# Changing a minibinder for a DsrE family protein

The target, a DsrE family protein from the Terrabacteria group: MAVITVKVSGAPYGSEAFYNTMRFVLAALSEGHEVNVFLLGDAVAAARKGQETPEFPGLLEGAMPNAEELLKSAIRMGARVKACGVCCKQRAITQEDMVEGCSIGSMKDLANWIVYSDKSVDF

The starting binder, a minibinder of 81 residues: GRRARLAAISTDTPEGSLAYVVEALRLRREGGKLTPLERAALFLAGDDVVRNVDERDLTDEEREYYRVSRRFHDYMTRPPQ

Predicted starting complex, target first:
């Protein structure tokens, strides 16, 4: 069991950055590690409430999660999540716009998380 | 029950991951809700399937559930137009 801080700056959709971040985060949580997730840049959008679930024409609709649901899954498994306050402000994202369990954080918070973690991983 | 079957499926191989995806999505089709652990497991198994399973080797039912995992992967990772 270790404490891992994960920083991600890529957009939650349209690239592999957030997708691969969440693969790592959920795997680490499933292994019993503590995980801190710090959202930077475009990644802060992953924390917005009310994201649409993908629609599937045909037999199954809404079967897989979206970025919001992946983040919520991590939070429910014990992840601590913070989003860069400056990045949120630049995108007109307020604390009220964010999923429960995600809070506004600063670069000082990230630095402290890294200093107190056993490992850090950037995506 | 179906949830007990989910707990028994090993996802150490692509075949196990496929079985997990099929069983989890059947549970959802029946109106069941996945726990946070099951949702995480489904996400990870789905990625394993997308990367390692040949769609041409699947039964019609298995292919149906494979395509759910593929569509989600593409939805998250494809650049916007």
């Amino acid at each position: 069991m270790a404490v891992i801080t994960v920083k991600v700056s890529g957009a939650p959709y349209g690239s592999e950055a957030f997708y691969n971040t969440m693969r790592f985060v959920l795997a680490a949580l499933s292994e019993g590690h503590e995980v801190n997730v710090f959202l930077l840049g475009d990644a802060v959008a992953a924390a917005r409430k009310g994201q649409e679930t993908p629609e599937f024409p045909g037999l199954l609709e809404g079967a897989m999660p979206n970025a919001e649901e992946l983040l919520k899954s991590a939070i429910r498994m014990g992840a601590r999540v913070k989003a860069c306050g400056v990045c949120c402000k630049q995108r007109a994202i307020t604390q009220e716009d964010m999923v429960e369990g995600c809070s506004i954080g600063s670069m000082k918070d990230l630095a402290n998380w890294i200093v107190y973690s056993d490992k850090s991983v950037d995506f | 029950g179906r949830r007990a079957r989910l707990a028994a499926i090993s996802t150490d191989t692509p075949e196990g991951s496929l079985a997990y995806v099929v069983e989890a999505l059947r549970l959802r089709r029946e109106g069941g809700k996945l726990t946070p652990l099951e949702r995480a497991a489904l996400f990870l198994a789905g990625d394993d399937v997308v990367r390692n399973v040949d769609e041409r080797d699947l039964t019609d039912e298995e292919r149906e559930y494979y395509r759910v995992s593929r569509r989600f992967h593409d939805y998250m990772t494809r650049p916007p137009q």

The site combines a helical face of the target, including Tyr19, Arg23, Leu26 and Arg76, with loops around target Gly14 and Leu60. The binder meets it with helices 2, 3 and 4. All structures and effects here come from computed predictions rather than measurements. Each design changes the baseline, meaning the best binder so far.

## 1. What does Met76 to Asp do?

Computed binding goes down sharply, and no reliable pose emerges. Binder Met76, in helix 4, lies against target Tyr13, Phe18, Tyr19, Asn66 and Ala67, with a backbone hydrogen bond to Gly14. A short, charged side chain probably suits these largely aromatic surroundings poorly.

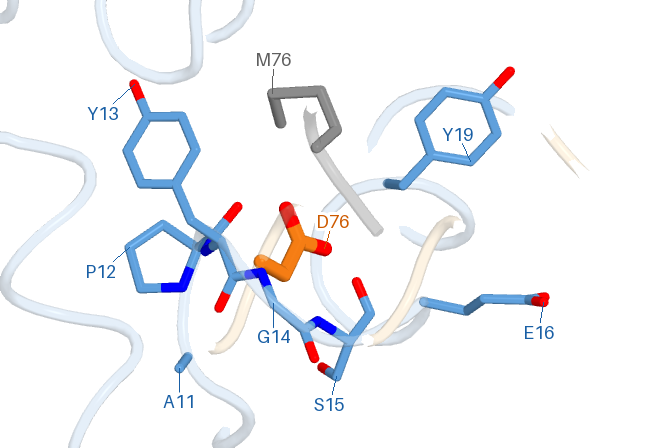
Met76 to Asp laid onto the baseline pose, with the old side chain gray, the new one orange, and target residues including Tyr13, Gly14 and Tyr19 blue. Here and below, any dashes link polar atoms that lie close in one sampled model; the discussion ignores those that don't recur across predictions.

## 2. How does Arg29 to Trp fare?

It is strongly disfavored by the calculation. In helix 2, binder Arg29 rests on target Leu60. The variant cannot be placed with confidence, so it is only a guess that a rigid indole fits worse than arginine's flexible chain.

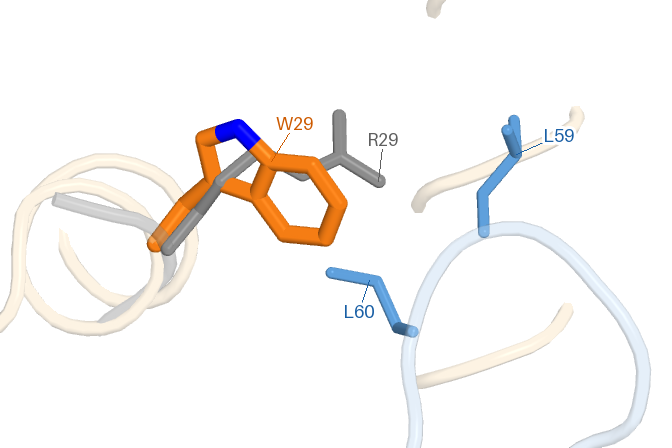
Arg29 to Trp on the baseline pose, beside target Leu59 and Leu60.

## 3. What follows from Pro36 to Asp with Arg67 to Glu?

Computed binding goes up, and both changes enter the baseline. In helix 3, binder Pro36 simply leans on target Arg76; Asp36 adds a salt bridge to it and reaches target Met77. Neither Arg nor Glu at binder position 67, in helix 4, holds a steady contact here. Binder Arg51 gains a salt bridge to target Glu16, while binder Arg39 loses its bridge to target Glu69. Charge pairing at position 36 is a plausible cause, though the changes come together.

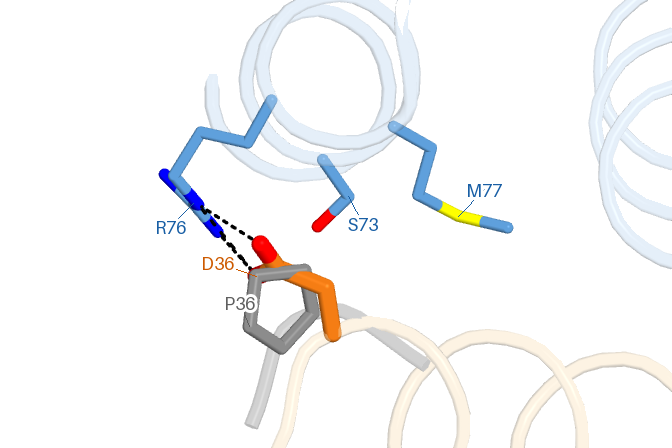
Pro36 to Asp, with target Ser73, Arg76 and Met77.

## 4. What about Glu64 to Asn with Phe72 to Lys?

The pair is expected to reduce affinity greatly and yields no trustworthy pose. Both positions lie in binder helix 4. Glu64 only grazes target Gly58, whereas Phe72 sits against target Tyr19, Met64 and Pro65. Lysine would bring charge into a nonpolar patch, but this design cannot separate the two effects.

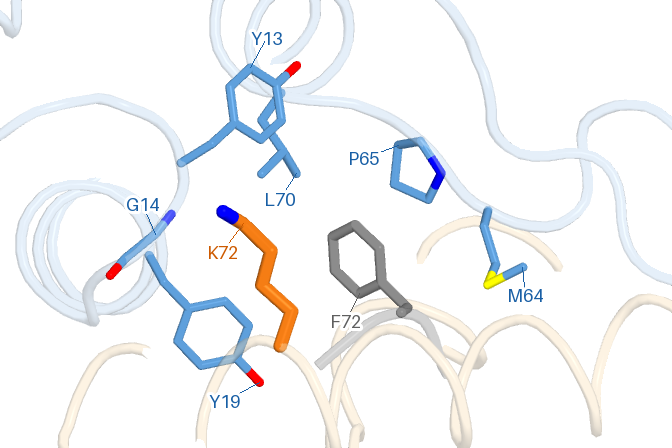
Phe72 to Lys on the baseline pose, near target Tyr19, Met64, Pro65 and Leu70.

## 5. What happens with Asp47 to Gly and Glu64 to Tyr?

Computed binding drops steeply. Binder Asp47, in helix 3, hydrogen-bonds to target Tyr19 and forms a salt bridge with target Arg23; glycine merely brushes Tyr19. Binder Tyr64 gains a hydrogen bond to the backbone of target Gly58 and touches Leu59, while binder Asp36 loses target Met77. The lost polar bonds may outweigh the gains, and glycine also tends to weaken helices.

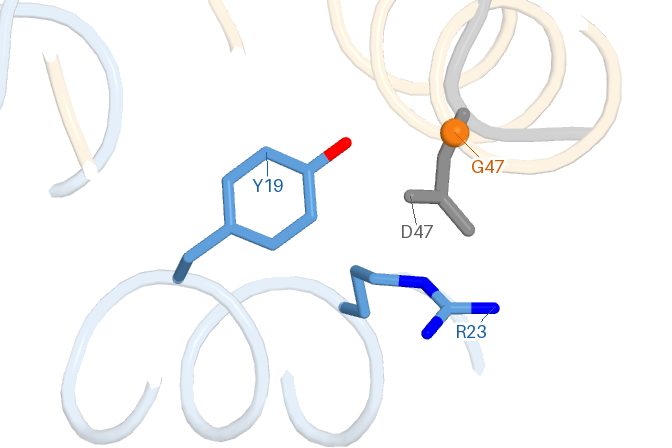
Asp47 to Gly, with target Tyr19 and Arg23.

## 6. How do Arg29 to Asn and Asp36 to His compare?

The calculation disfavors them. Binder position 29 shifts from target Leu60 to Leu59. Binder His36 still meets target Arg76, but loses the salt bridge and the Met77 contact. Among other rearrangements, binder Arg28 loses its hydrogen bond to the backbone of target Gly62, and binder Arg39 regains target Glu69. The missing charge at position 36 may matter, though either change could contribute.

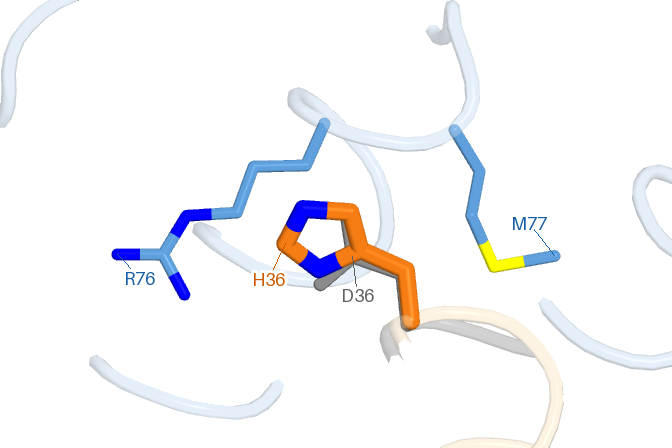
Asp36 to His, beside target Arg76 and Met77.

## 7. What comes of Ala40 to Phe with Asp47 to Met?

Computed binding goes far down, leaving the pose uncertain. Binder Ala40, in helix 3, fits against target Leu26 and Met77, where a phenyl ring may lack room. Methionine at binder position 47 cannot reproduce aspartate's bonds to target Tyr19 and Arg23. Crowding, lost polarity or both could be responsible.

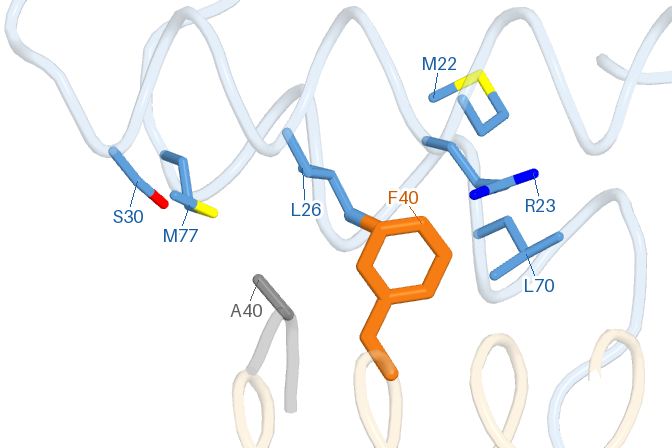
Ala40 to Phe, among target residues including Leu26, Ser30 and Met77.

## 8. What does Val68 to Ile do?

It is expected to enhance affinity and joins the baseline. Binder Val68, in helix 4, contacts target Leu59 and Met64. Isoleucine keeps both and also reaches target Ala63. Its extra carbon probably fills this nonpolar stretch of loop more completely while preserving valine's branched shape.

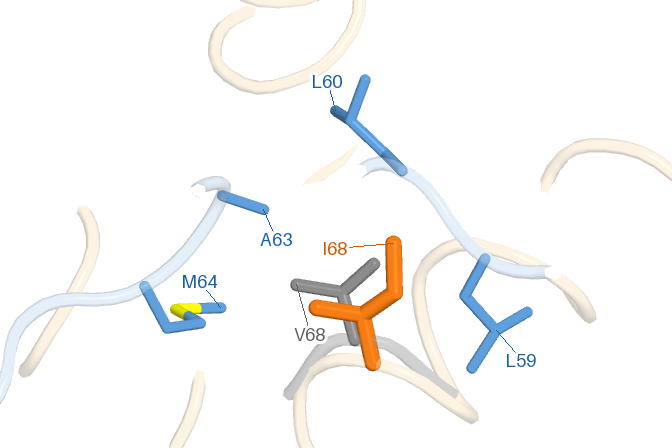
Val68 to Ile, with target Leu59, Leu60, Ala63 and Met64.

## 9. How do Arg71 to Tyr and Phe72 to His fare?

The calculation strongly disfavors the pair and finds no dependable pose. In binder helix 4, Arg71 lies along target Phe56, and Phe72 nestles among target Tyr19, Met64, Pro65 and Leu70. Histidine, like lysine earlier, is more polar than this patch seems to suit, although Tyr71 could also be at fault.

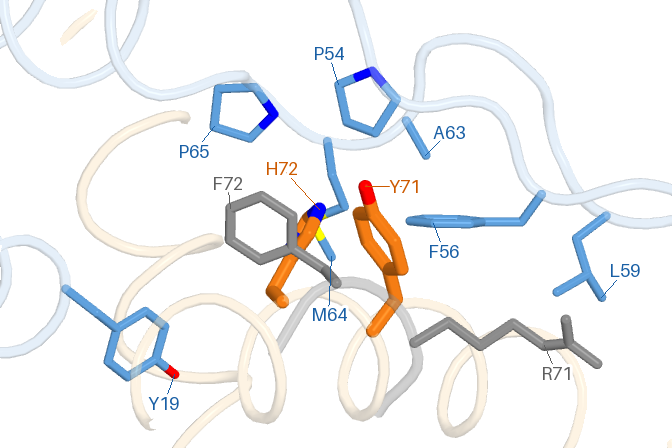
Phe72 to His and Arg71 to Tyr on the baseline pose, near target Tyr19, Phe56, Met64 and Pro65.

## 10. What is the effect of Thr77 to Val?

Computed binding goes down. Binder Thr77, in helix 4, touches target Ser15, Glu16 and Tyr19. Valine retains the backbone hydrogen bond to Ser15 but no longer nestles against that residue. Since the two side chains have similar shapes, threonine's hydroxyl may suit this polar edge better.

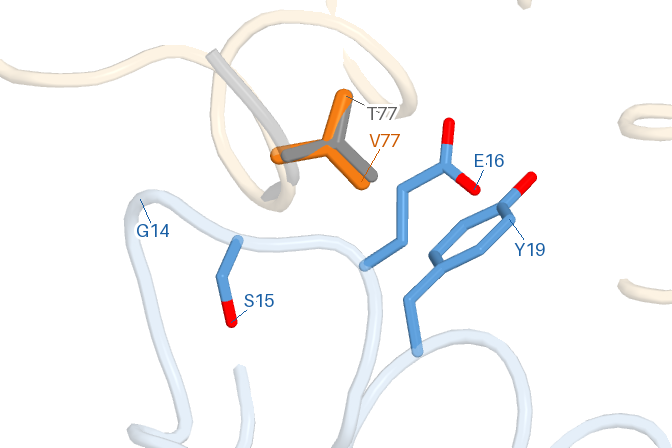
Thr77 to Val, with target Gly14, Ser15, Glu16 and Tyr19.

## 11. What about Leu42 to Ile with Asp47 to Glu?

Together they are expected to reduce affinity considerably. Binder position 42, in helix 3, moves from skimming target Ala63 to contacting Leu59. Binder Glu47 keeps the hydrogen bond to target Tyr19 but loses the salt bridge to Arg23, suggesting that length matters as well as charge. Some contacts appear elsewhere, but binder Arg28 loses its bonds to the backbone of target Gly62 and Ala63. Neither change can be singled out.

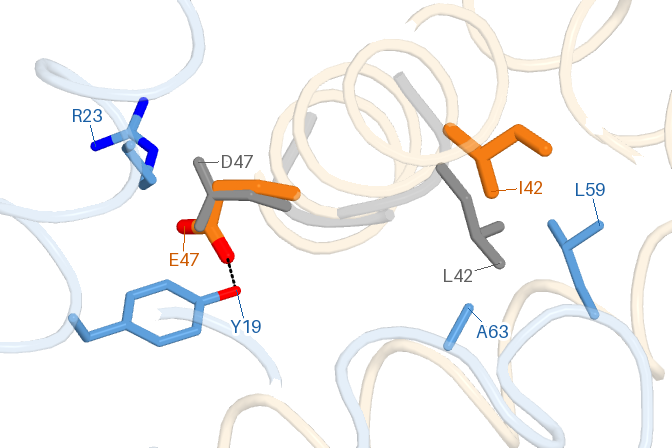
Asp47 to Glu and Leu42 to Ile, with target Tyr19, Arg23, Leu59 and Ala63.

## 12. What does Glu64 to Asn do alone?

Computed binding falls a long way, with no reliable pose. Binder Glu64 makes only glancing contact with target Leu59 and Leu60, so contacts do not explain this. Asparagine's weaker preference for helices might contribute. The result also means that design 4 cannot be blamed on Lys72 alone.

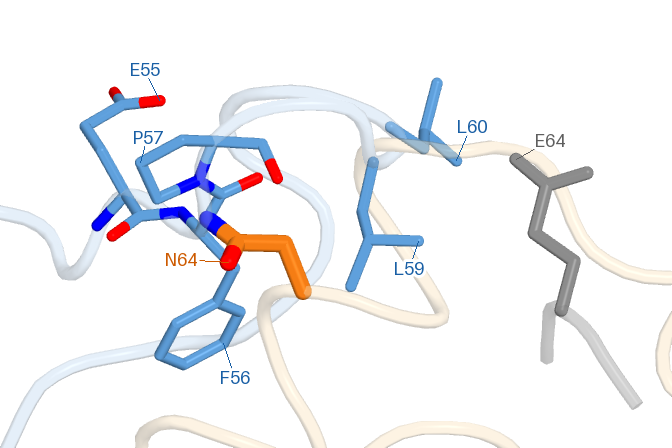
Glu64 to Asn on the baseline pose, near target Phe56, Leu59 and Leu60.

## 13. How does Glu67 to Tyr compare?

It is disfavored by the calculation. In the current baseline, binder Glu67 rests on target Leu59, whereas tyrosine finds no lasting partner. Binder Arg28 also swaps its hydrogen bond from the backbone of target Ala63 to that of Glu61. The larger ring apparently adds no useful packing.

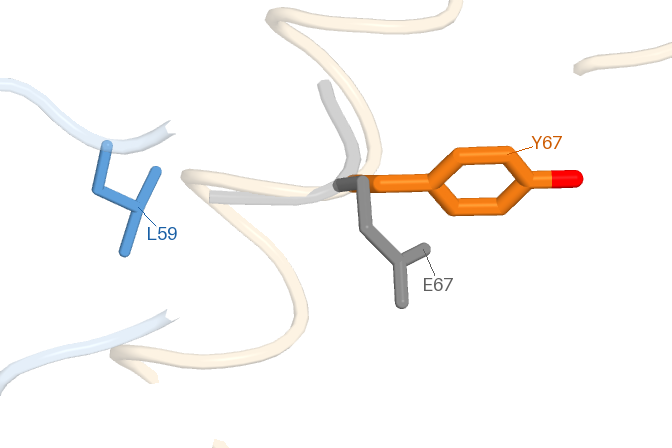
Glu67 to Tyr, beside target Leu59.

## 14. What happens with Pro79 to Leu?

Computed binding goes down markedly. Binder Pro79, in the tail after helix 4, hardly touches target Gly14, and leucine makes no consistent contact. Yet backbone hydrogen bonds vanish between binder Thr77 and target Ser15, and from binder Arg28 to target Gly62 and Ala63. Proline's rigidity may help position the end of the binder.

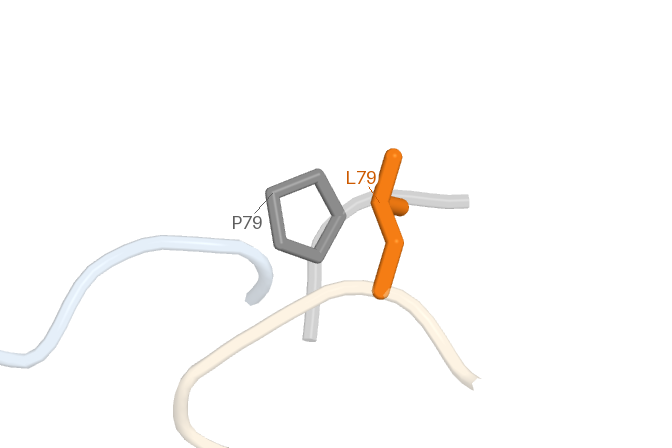
Pro79 to Leu, with the old binder laid onto the new pose and no target residue near enough to draw.

## 15. What follows from Leu25 to Val?

The change is expected to reduce affinity. Binder Leu25, in helix 2, presses on target Leu60, while valine just skims Leu59. Binder Arg28 also loses its bond to the backbone of target Gly62. Valine is probably too short to support this loop.

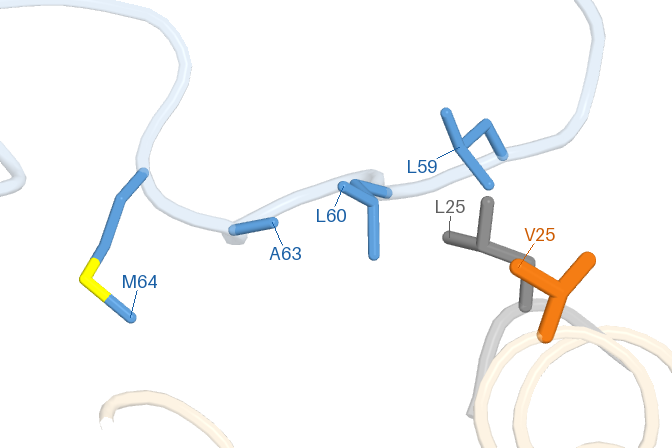
Leu25 to Val, with target Leu59, Leu60, Ala63 and Met64.

## 16. How does Leu37 to Gln fare?

Computed binding is essentially unchanged, and the baseline keeps leucine. Binder Leu37, in helix 3, touches target Ser30; glutamine instead lightly brushes target Met77. This position seems peripheral enough to accept a polar side chain.

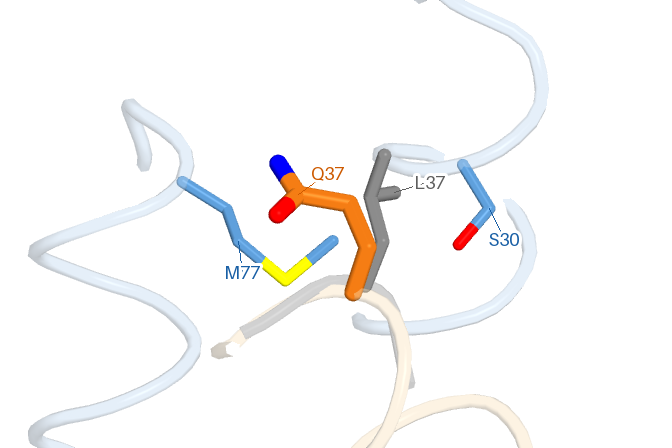
Leu37 to Gln, near target Ser30 and Met77.

## 17. What does Asp36 to Gln do?

It is heavily disfavored by the calculation. Binder Gln36 gains hydrogen bonds to target Ser73 and still touches Arg76, but gives up the salt bridge and the Met77 contact. Binder Leu37 also loses target Ser30. As with histidine, a neutral side chain seems a poor substitute for a negative charge here.

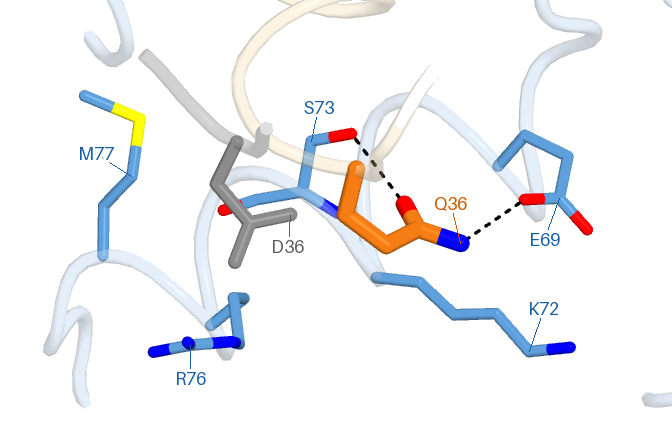
Asp36 to Gln, with target residues including Ser73, Arg76 and Met77.

## What this target wants

The best binder is design 8, which carries Pro36 to Asp, Arg67 to Glu and Val68 to Ile. Its computed binding is far above the starting binder's, and its interface is confidently predicted.

Its sequence: GRRARLAAISTDTPEGSLAYVVEALRLRREGGKLTDLERAALFLAGDDVVRNVDERDLTDEEREYYEISRRFHDYMTRPPQ

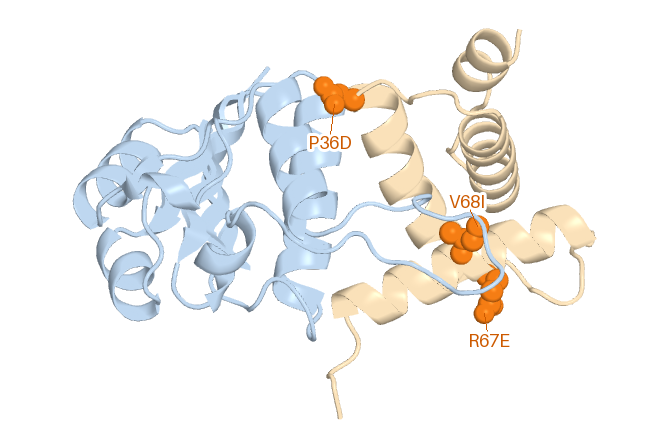
The final complex, with the target pale blue, the binder pale orange, and side chains that differ from the start as orange spheres.

The predictions favor a nonpolar center. Binder Met76 meets target Tyr13 and Tyr19, while binder Leu25 and Ile68 cover the target loop from Leu59 to Met64. Binder Phe43, Leu44 and Phe72 and the small Ala40 complete this surface, though none is changed alone.

Around it, the predictions favor short acidic side chains facing the target's arginines: binder Asp36 at target Arg76 and, on evidence from paired changes only, binder Asp47 at target Arg23 and Tyr19. They also favor keeping binder Arg29, Glu67 and Thr77, along with the hydrogen bonds from binder Arg28 to the target backbone.

The calculations argue against charge at binder position 76, neutral replacements for Asp36, a shorter side chain at 25, and bulky rings at 29 or 67. Binder Leu37 tolerates glutamine, but light contact is no guarantee of freedom: single changes at binder Glu64 and Pro79 sharply reduce predicted affinity.